Reading side-chain replacements in a nanobody against a TusA family sulfurtransferase

A glutamate juts from a strand of the target, a bacterial TusA family sulfurtransferase, with leucine and isoleucine side chains nearby. In the starting model, the nanobody binder meets this glutamate with two of its variable loops, CDR2 and CDR3, while part of its framework rests against the target's N-terminus. All structures and outcomes described here are computed predictions, plausible but never checked by measurement.

Target sequence: MTIHADHDIDITGEVCPMTFVRTKLRLERMQPGQVLRVRLKGDEPLRNVPRAARDEGHVILGIEPLDDIHIVLIRRK

Starting binder: QVQLVESGGGLVQPGGSLRLSCAASGFTFSKYGMIWVRQAPGKGPEWIAYINTVGNTFRDDSTKGRFTISRDNAKNTLYLQMTSLKPEDTALYYCARFDPSGNDDDYRGPGTQVTVSS

Folding the sequences together gives this model.
């Protein structure tokens, strides 16, 4: 068994504050322990989305660069 | 063919240390993130740590910083350094390959047993 995402969102076309707002809204509709895969682009979302998710108690399982974007895996608290 | 083979497990007393290794072959090791997972008897799999393609690491808080993941791309080998081992760390430990594109190929090794007991 490996890390697998239960849900996916693509926020590569979003700008602050919608990058984290969209991520937070999806996390709130998930079950605790489920994993969200987030596709995001740019230095600001890469710094702020994981930080804000951690501040709300979620776990960042990993961040992987992929071409010009990043994949962030978040396990809901 | 993709192959992952773990080693370094064994019986150790509480407070002890172990270094696990995962030898990879059949794929370009440096292009994949890698994961350590453990599974205790009667429990589901538990993610321990992840190291991505550029060397950044992510760890579960439940191990309280006692476990460190690392990789040596020249040797196609993934490592888990375990310290201050406790009986609750007793489990089968296995490594797995992470595909960021969302392809859920389940490439994992057979695992190495870690038993922490007096």

Residues are numbered sequentially along each chain, without an antibody numbering scheme. Every replacement is made in the binder, and each design is built from and compared with the baseline, the best design so far.

The first design is Y50F/F98Y/D106S. Binder Tyr50, in CDR2, lies against target Gly62 and hydrogen-bonds to that glutamate, Glu64. In CDR3, Phe98 rests on target Glu64 and Leu73, and Asp106 grazes target Met1 and Thr2. On assessment, the binder is predicted to underperform the baseline by a wide margin. It has no reliable placement on the target, so the loss cannot be traced to any one contact.

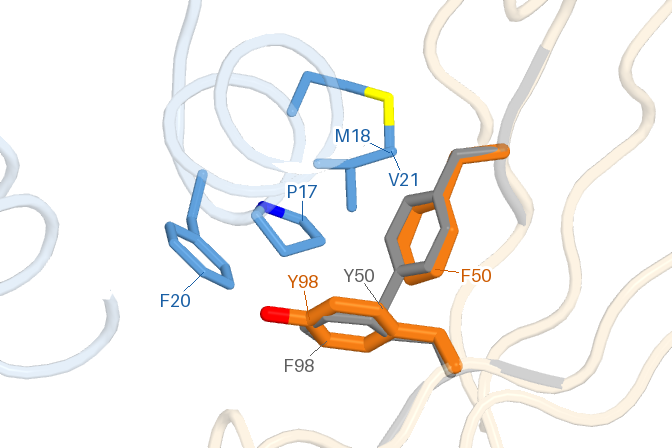
Y50F and F98Y, with the old binder laid onto the new pose, showing old side chains in gray, new ones in orange and target Pro17, Met18, Phe20 and Val21 in blue. Here and below, any dashes link polar atoms that lie close in one sampled model; the text counts only contacts that most of the models share.

Y50R/N52I/A96I changes Tyr50 together with CDR2 Asn52, which hydrogen-bonds to the backbone of target Ile63, and CDR3 Ala96, which touches target Thr2. The combination is predicted to be neutral for binding and is not kept. The binder sits differently, however. Arg50 forms a salt bridge with target Glu28, close to the like charge of target Lys24, Ile96 meets target Met18 and Val21, and Ile52 has no lasting partner. A similar outcome can therefore conceal a different interface.

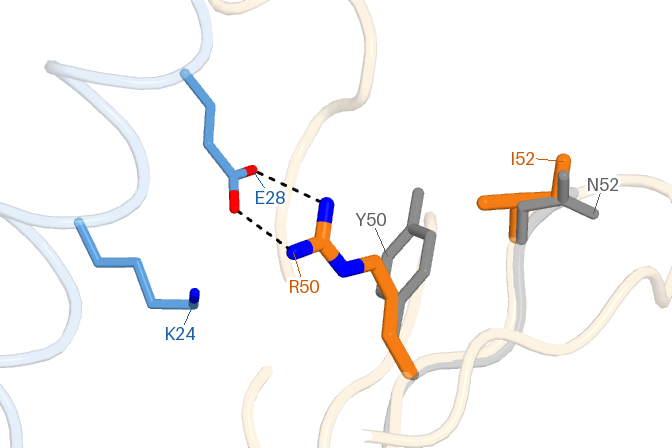
Y50R and N52I near target Lys24 and Glu28, with the old binder laid onto the new pose.

N52Y/T53Y/V54L enlarges a stretch of CDR2. Asn52 bonds to the target backbone, Thr53 lies against target Glu64 and hydrogen-bonds to it through both backbone and side chain, and Val54 touches target Pro65. This variant is expected to lose much of its affinity. No dependable pose emerges. Bulkier side chains may disrupt the close polar fit along the strand, though their individual effects cannot be separated.

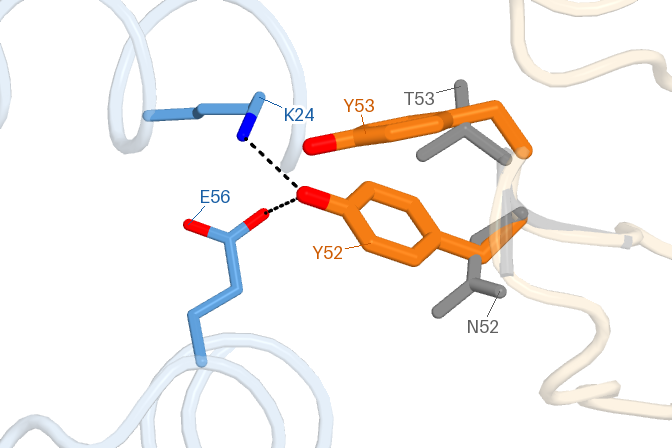
N52Y and T53Y near target Lys24 and Glu56, with the old binder laid onto the new pose.

F98Y alone adds a hydroxyl to the CDR3 ring that rests on target Glu64 and Leu73. The resulting binder is computed to fall far short of the baseline, and its position is uncertain. The hydroxyl may lack room or a hydrogen-bonding partner. This replacement could also be enough to account for the first design's loss.

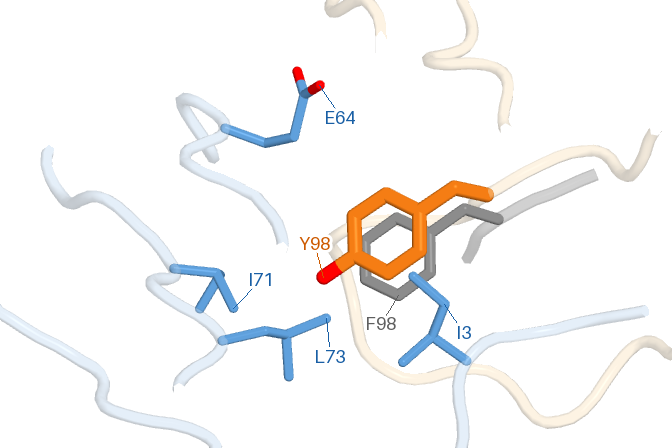
F98Y with target Ile3, Glu64, Ile71 and Leu73.

N103D puts a negative charge on a CDR3 position where asparagine has no consistent target contact. It is predicted to be neutral for binding. The aspartate finds no steady partner either, which probably explains why the charge matters so little.

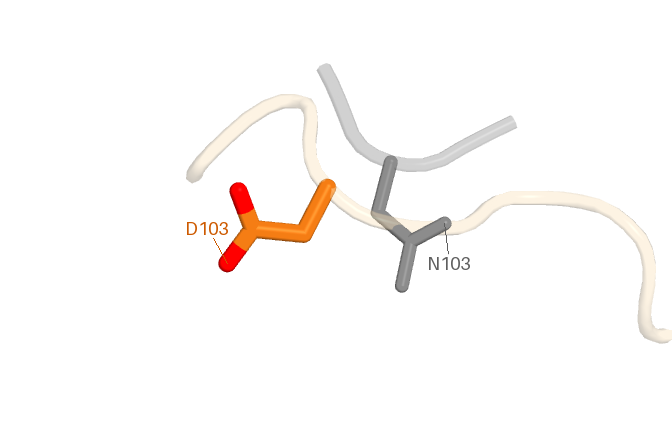
N103D, with no target residue close enough to be drawn.

G102K gives a long, positive side chain to the CDR3 glycine that brushes target Arg37. The variant is expected to lose a great deal of affinity. The model cannot place it with confidence. Repulsion from target Arg37 is a plausible cause, although there is no trustworthy structure to confirm it.

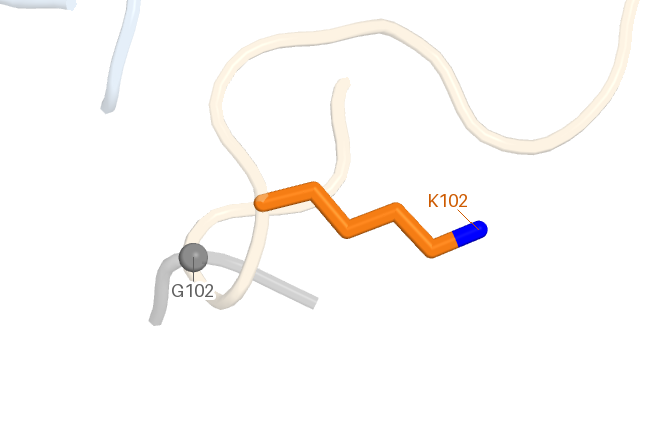
G102K, with the old binder laid onto the new pose and no target residue close enough to be drawn.

S101A removes the hydroxyl from a CDR3 serine in faint contact with target Arg37 and Arg39. In the prediction, the binder performs like the baseline. The backbone of Ala101 hydrogen-bonds to target Arg37, while binder Tyr94 loses its bond to the backbone of target Met1 and binder Ala96 leaves target Thr2. The gain and losses may offset each other.

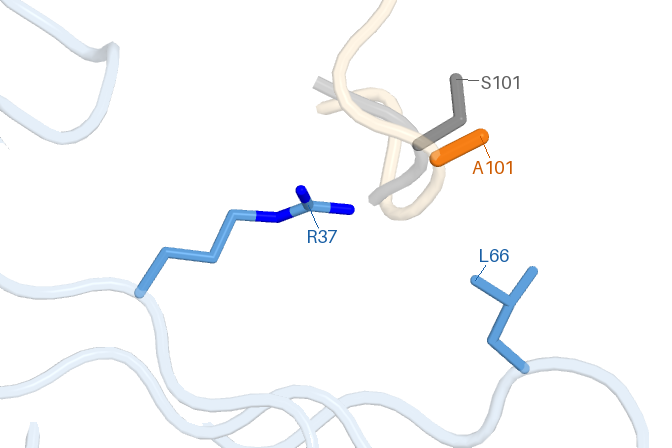
S101A with target Arg37 and Leu66.

V54F sets an aromatic ring in place of the CDR2 valine that touches target Pro65. It is predicted to be unfavorable for binding. Phe54 still meets that proline, and binder Pro100 and Asp104 gain contact with target Leu66 and His4, respectively, but binder Tyr94 and Ala96 let go of the target's N-terminus. The ring may shift the binder, yet S101A loses those same contacts at no evident cost, so they do not fully explain the result.

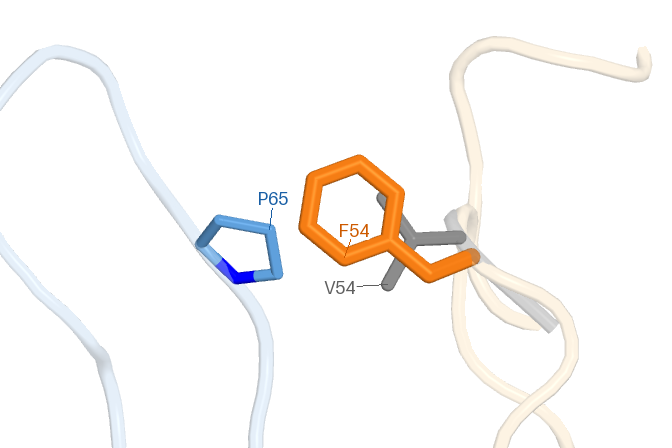
V54F with target Pro65.

F58Y adds a hydroxyl to the CDR2 phenylalanine that lies across target Ile60, Leu61, Gly62 and Ile63. The variant is expected to keep the affinity of the baseline. Tyr58 retains these contacts except for Ile60, and the backbone of binder Ser101 gains a hydrogen bond to target Arg39. Unlike position 98, this position seems to accept either ring.

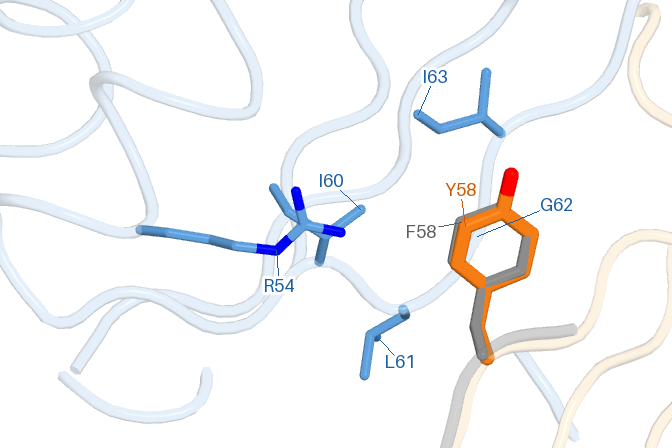
F58Y with target Arg54, Ile60, Leu61, Gly62 and Ile63.

D104S removes the charge of a CDR3 aspartate that only skims target His4. When assessed, the binder is predicted to match the baseline. Ser104 makes no lasting contact, and binder Pro100 picks up target Ile71. The aspartate apparently contributes little, and the starting sequence remains the baseline.

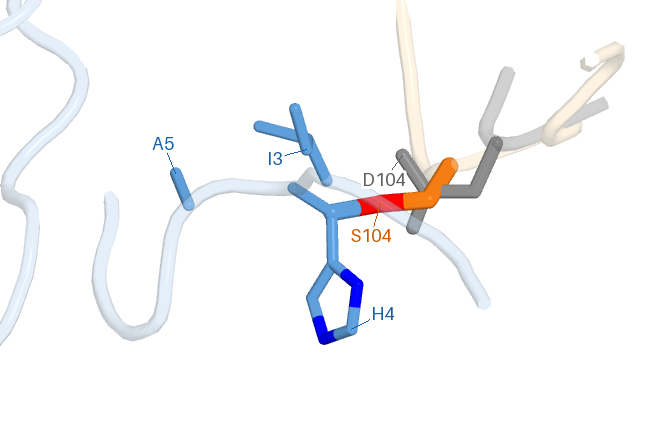
D104S with target Ile3, His4 and Ala5.

Y50S/P100L/G102E alters both loops. Tyr50 contacts target Gly62 and Glu64, CDR3 Pro100 leans on the same glutamate, and Gly102 is just within reach of target Arg37. The combination is predicted to be strongly favorable for binding and becomes the baseline. Ser50 hydrogen-bonds to the backbone of target Leu61, Leu100 spreads over target Gly62, Ile63, Glu64 and Leu73, and Glu102 still only brushes target Arg37. Binder Trp47, Phe98 and Asn103 gain contact with target Val59, Ile3 and His4, respectively, while binder Tyr94 loses its bond to target Met1. The binder may be settling more snugly, but this design alone cannot show which replacement is responsible.

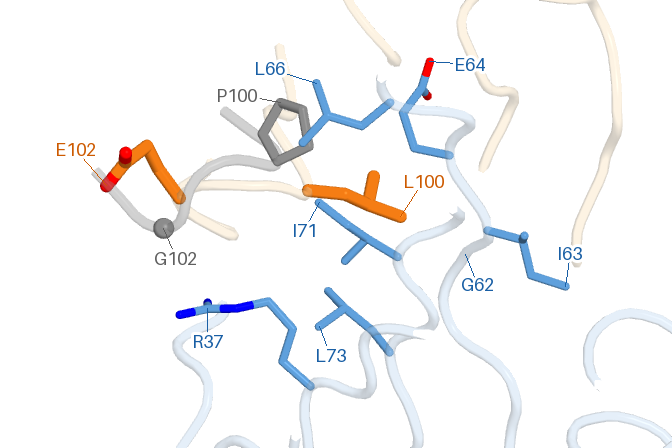
P100L and G102E with target Arg37, Gly62, Ile63, Glu64 and Leu73.

S50G/F58R/N103S is built on this new baseline. Ser50 bonds to target Leu61, Phe58 covers target Ile60 through Ile63, and Asn103 now touches target His4 and Ala5, with hydrogen bonds to the Ala5 backbone and to target Arg37. The variant is expected to suffer a large loss of affinity. It has no convincing pose, perhaps because several separate supports are removed together.

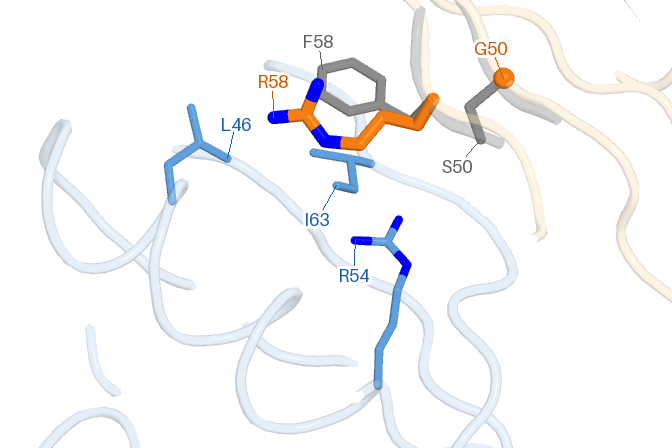
F58R and S50G near target Leu46, Arg54 and Ile63, with the old binder laid onto the new pose.

S50Y returns tyrosine to the position where serine bonds to the backbone of target Leu61. The binder is computed to underperform the baseline severely. Tyr50 regains its contact with target Gly62 and its hydrogen bond to target Glu64, but binder Trp47 loses target Val59. This reversal isolates Ser50 as important to the improved design. Its small side chain probably lets the binder approach the strand in a way that the ring prevents.

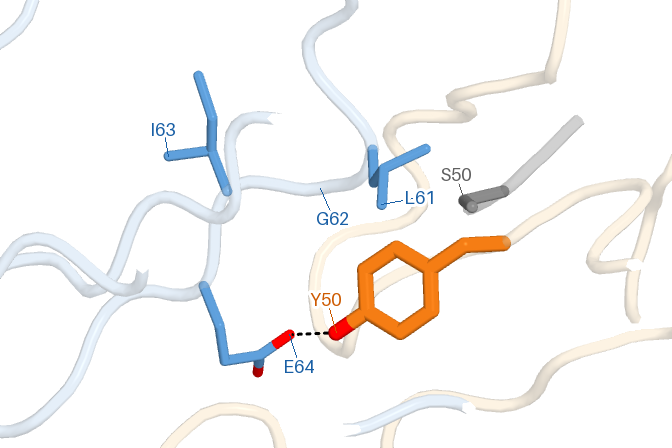
S50Y with target Leu61, Gly62, Ile63 and Glu64.

N103D now comes in a setting where the asparagine engages target His4, Ala5 and Arg37. It is again predicted to be neutral for binding and is not kept. Asp103 trades those contacts for a salt bridge with target Arg37, an exchange that appears to be roughly even.

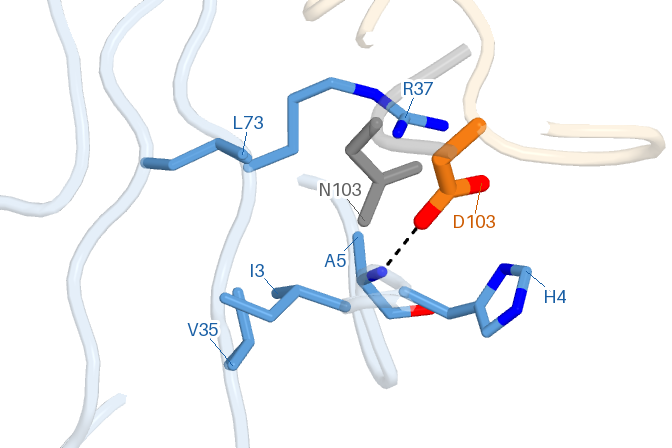
N103D with target His4, Ala5 and Arg37 among the surrounding residues.

F58I/S101D/N103G replaces the ring lying along the target strand, the serine that grazes target Arg37 and Ile71, and the asparagine bonded to target Ala5 and Arg37. The variant is expected to bind far more weakly, and its placement is unresolved. Isoleucine may not cover the strand as a flat ring does, and glycine has no side chain for hydrogen bonding, but no single cause is isolated.

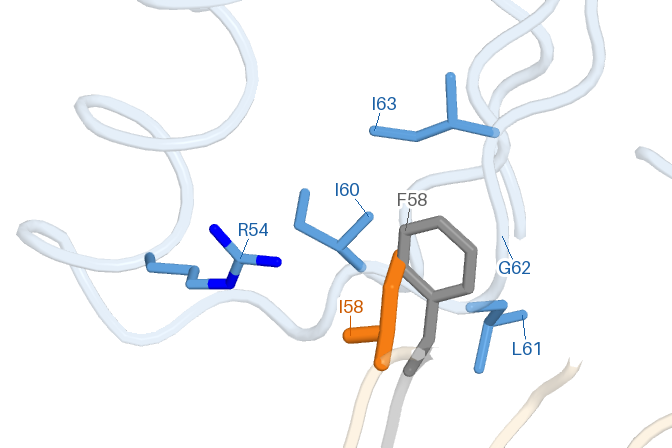
F58I with target Arg54, Ile60, Leu61, Gly62 and Ile63.

L100P puts proline back where the CDR3 leucine touches target Gly62, Ile63, Glu64 and Leu73. On assessment, the binder is predicted to outperform the baseline, and it takes over that role. Pro100 nestles against target Glu64, Ile71 and Leu73, and its backbone hydrogen-bonds to target Arg37. Proline restricts the backbone and may hold CDR3 in a shape that suits this surface. The leucine thus seems to have been a passenger in the earlier gain.

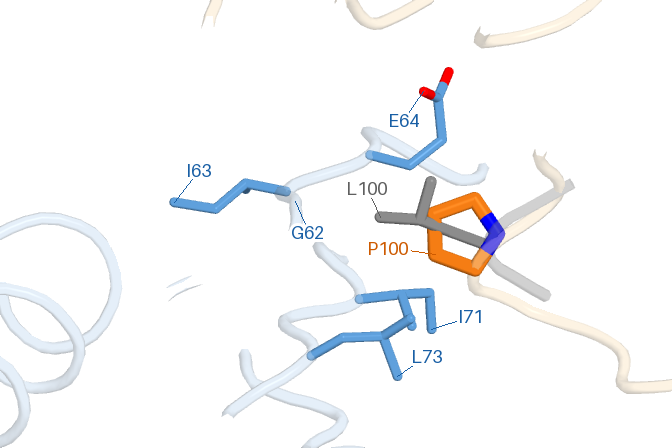
L100P with target Gly62, Ile63, Glu64, Ile71 and Leu73.

R97A trims an arginine at the base of CDR3 that has no persistent contact with the target. It is predicted to be unfavorable for binding. Ala97 makes no steady contact either, but changes appear elsewhere: binder Trp47, Phe98 and Pro100 lose target Ile3, Leu73 and Ile71, respectively, while the backbone of binder Glu102 gains a bond to target Arg37. The arginine probably helps indirectly, by supporting the shape of the loop.

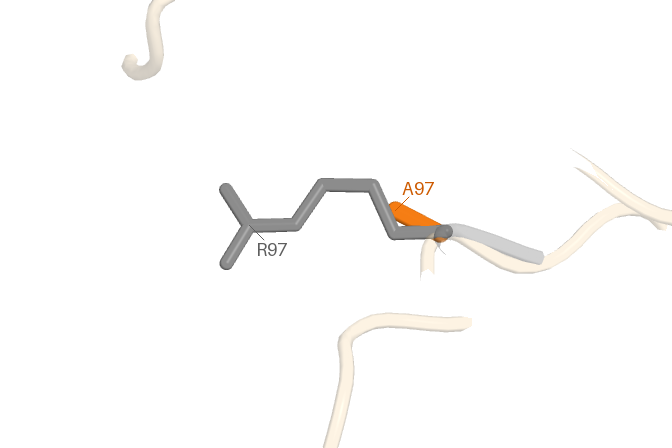
R97A, with no target residue close enough to be drawn.

P100E/E102K/N103D rearranges the charges of CDR3. Pro100 sits on target Glu64, Ile71 and Leu73 and bonds to target Arg37, Glu102 lightly touches that arginine, and Asn103 links it with target His4 and Ala5. The variant is expected to lose affinity sharply, and no reliable pose is found. Since N103D alone is neutral in earlier baselines, suspicion falls on placing an acid beside target Glu64 and a lysine beside target Arg37.

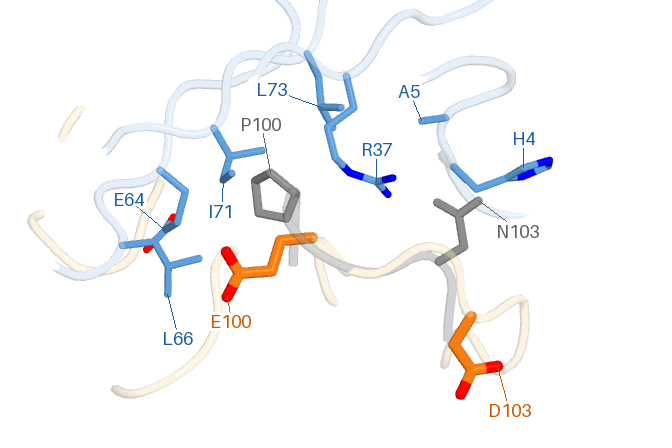
P100E and N103D with target His4, Ala5, Arg37, Glu64, Ile71 and Leu73.

T53K/F58I/N103S changes the threonine that grips target Glu64, the ring over target Ile60 through Ile63, and the asparagine at target His4, Ala5 and Arg37. The binder is modelled as performing far below the baseline, without a secure position on the target. Lysine might seem a natural partner for glutamate, but it is unlikely to reproduce threonine's short-range hydrogen bonding. The other replacements could equally be responsible.

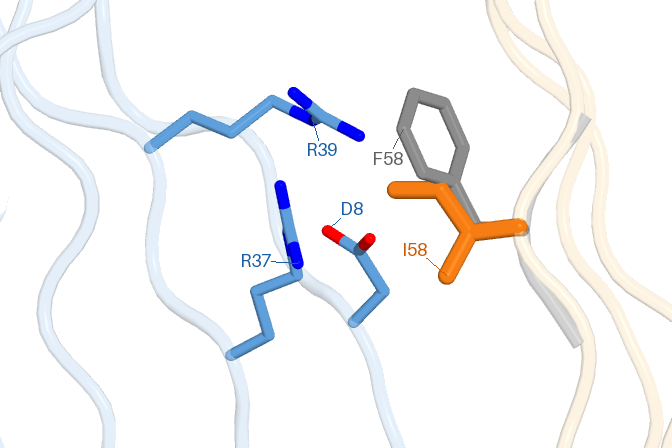
F58I near target Asp8, Arg37 and Arg39, with the old binder laid onto the new pose.

The best design overall is the one produced by L100P, which differs from the start only by Y50S/G102E. It is predicted to bind far better than the starting nanobody, and its interface is modelled with moderate confidence.

Final binder: QVQLVESGGGLVQPGGSLRLSCAASGFTFSKYGMIWVRQAPGKGPEWIASINTVGNTFRDDSTKGRFTISRDNAKNTLYLQMTSLKPEDTALYYCARFDPSENDDDYRGPGTQVTVSS

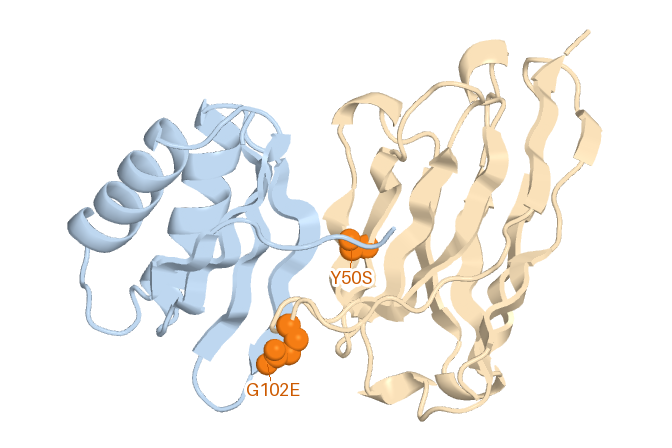
The whole final complex, with the target in pale blue, the binder in pale orange and the Y50S and G102E side chains as orange spheres.

The predictions favor a binder that fits closely along the target strand from Val59 to Glu64. The clearest preference is at binder position 50, for a small serine that bonds to the target backbone over a bulky tyrosine. Beside it, Asn52 and Thr53 supply compact polar groups for target Ile63 and Glu64, and position 58 covers the strand with either phenylalanine or tyrosine. The case against other side chains at 52, 53 and 58 rests only on combined replacements. Binder Ile35, Pro45, Trp47 and Phe98 provide a nonpolar surface for target Met1, Ile3, Val59, Leu61 and Leu73.

In CDR3, the predictions favor arginine at 97, phenylalanine at 98, proline at 100, and asparagine or aspartate at 103 to meet target Arg37. Glutamate at 102 is compatible with this arrangement, although its own contribution is never isolated. They argue against a hydroxyl on the ring at 98, lysine at 102, phenylalanine at 54, and trimming binder Arg97 to alanine, even though that arginine has no steady hold on the target.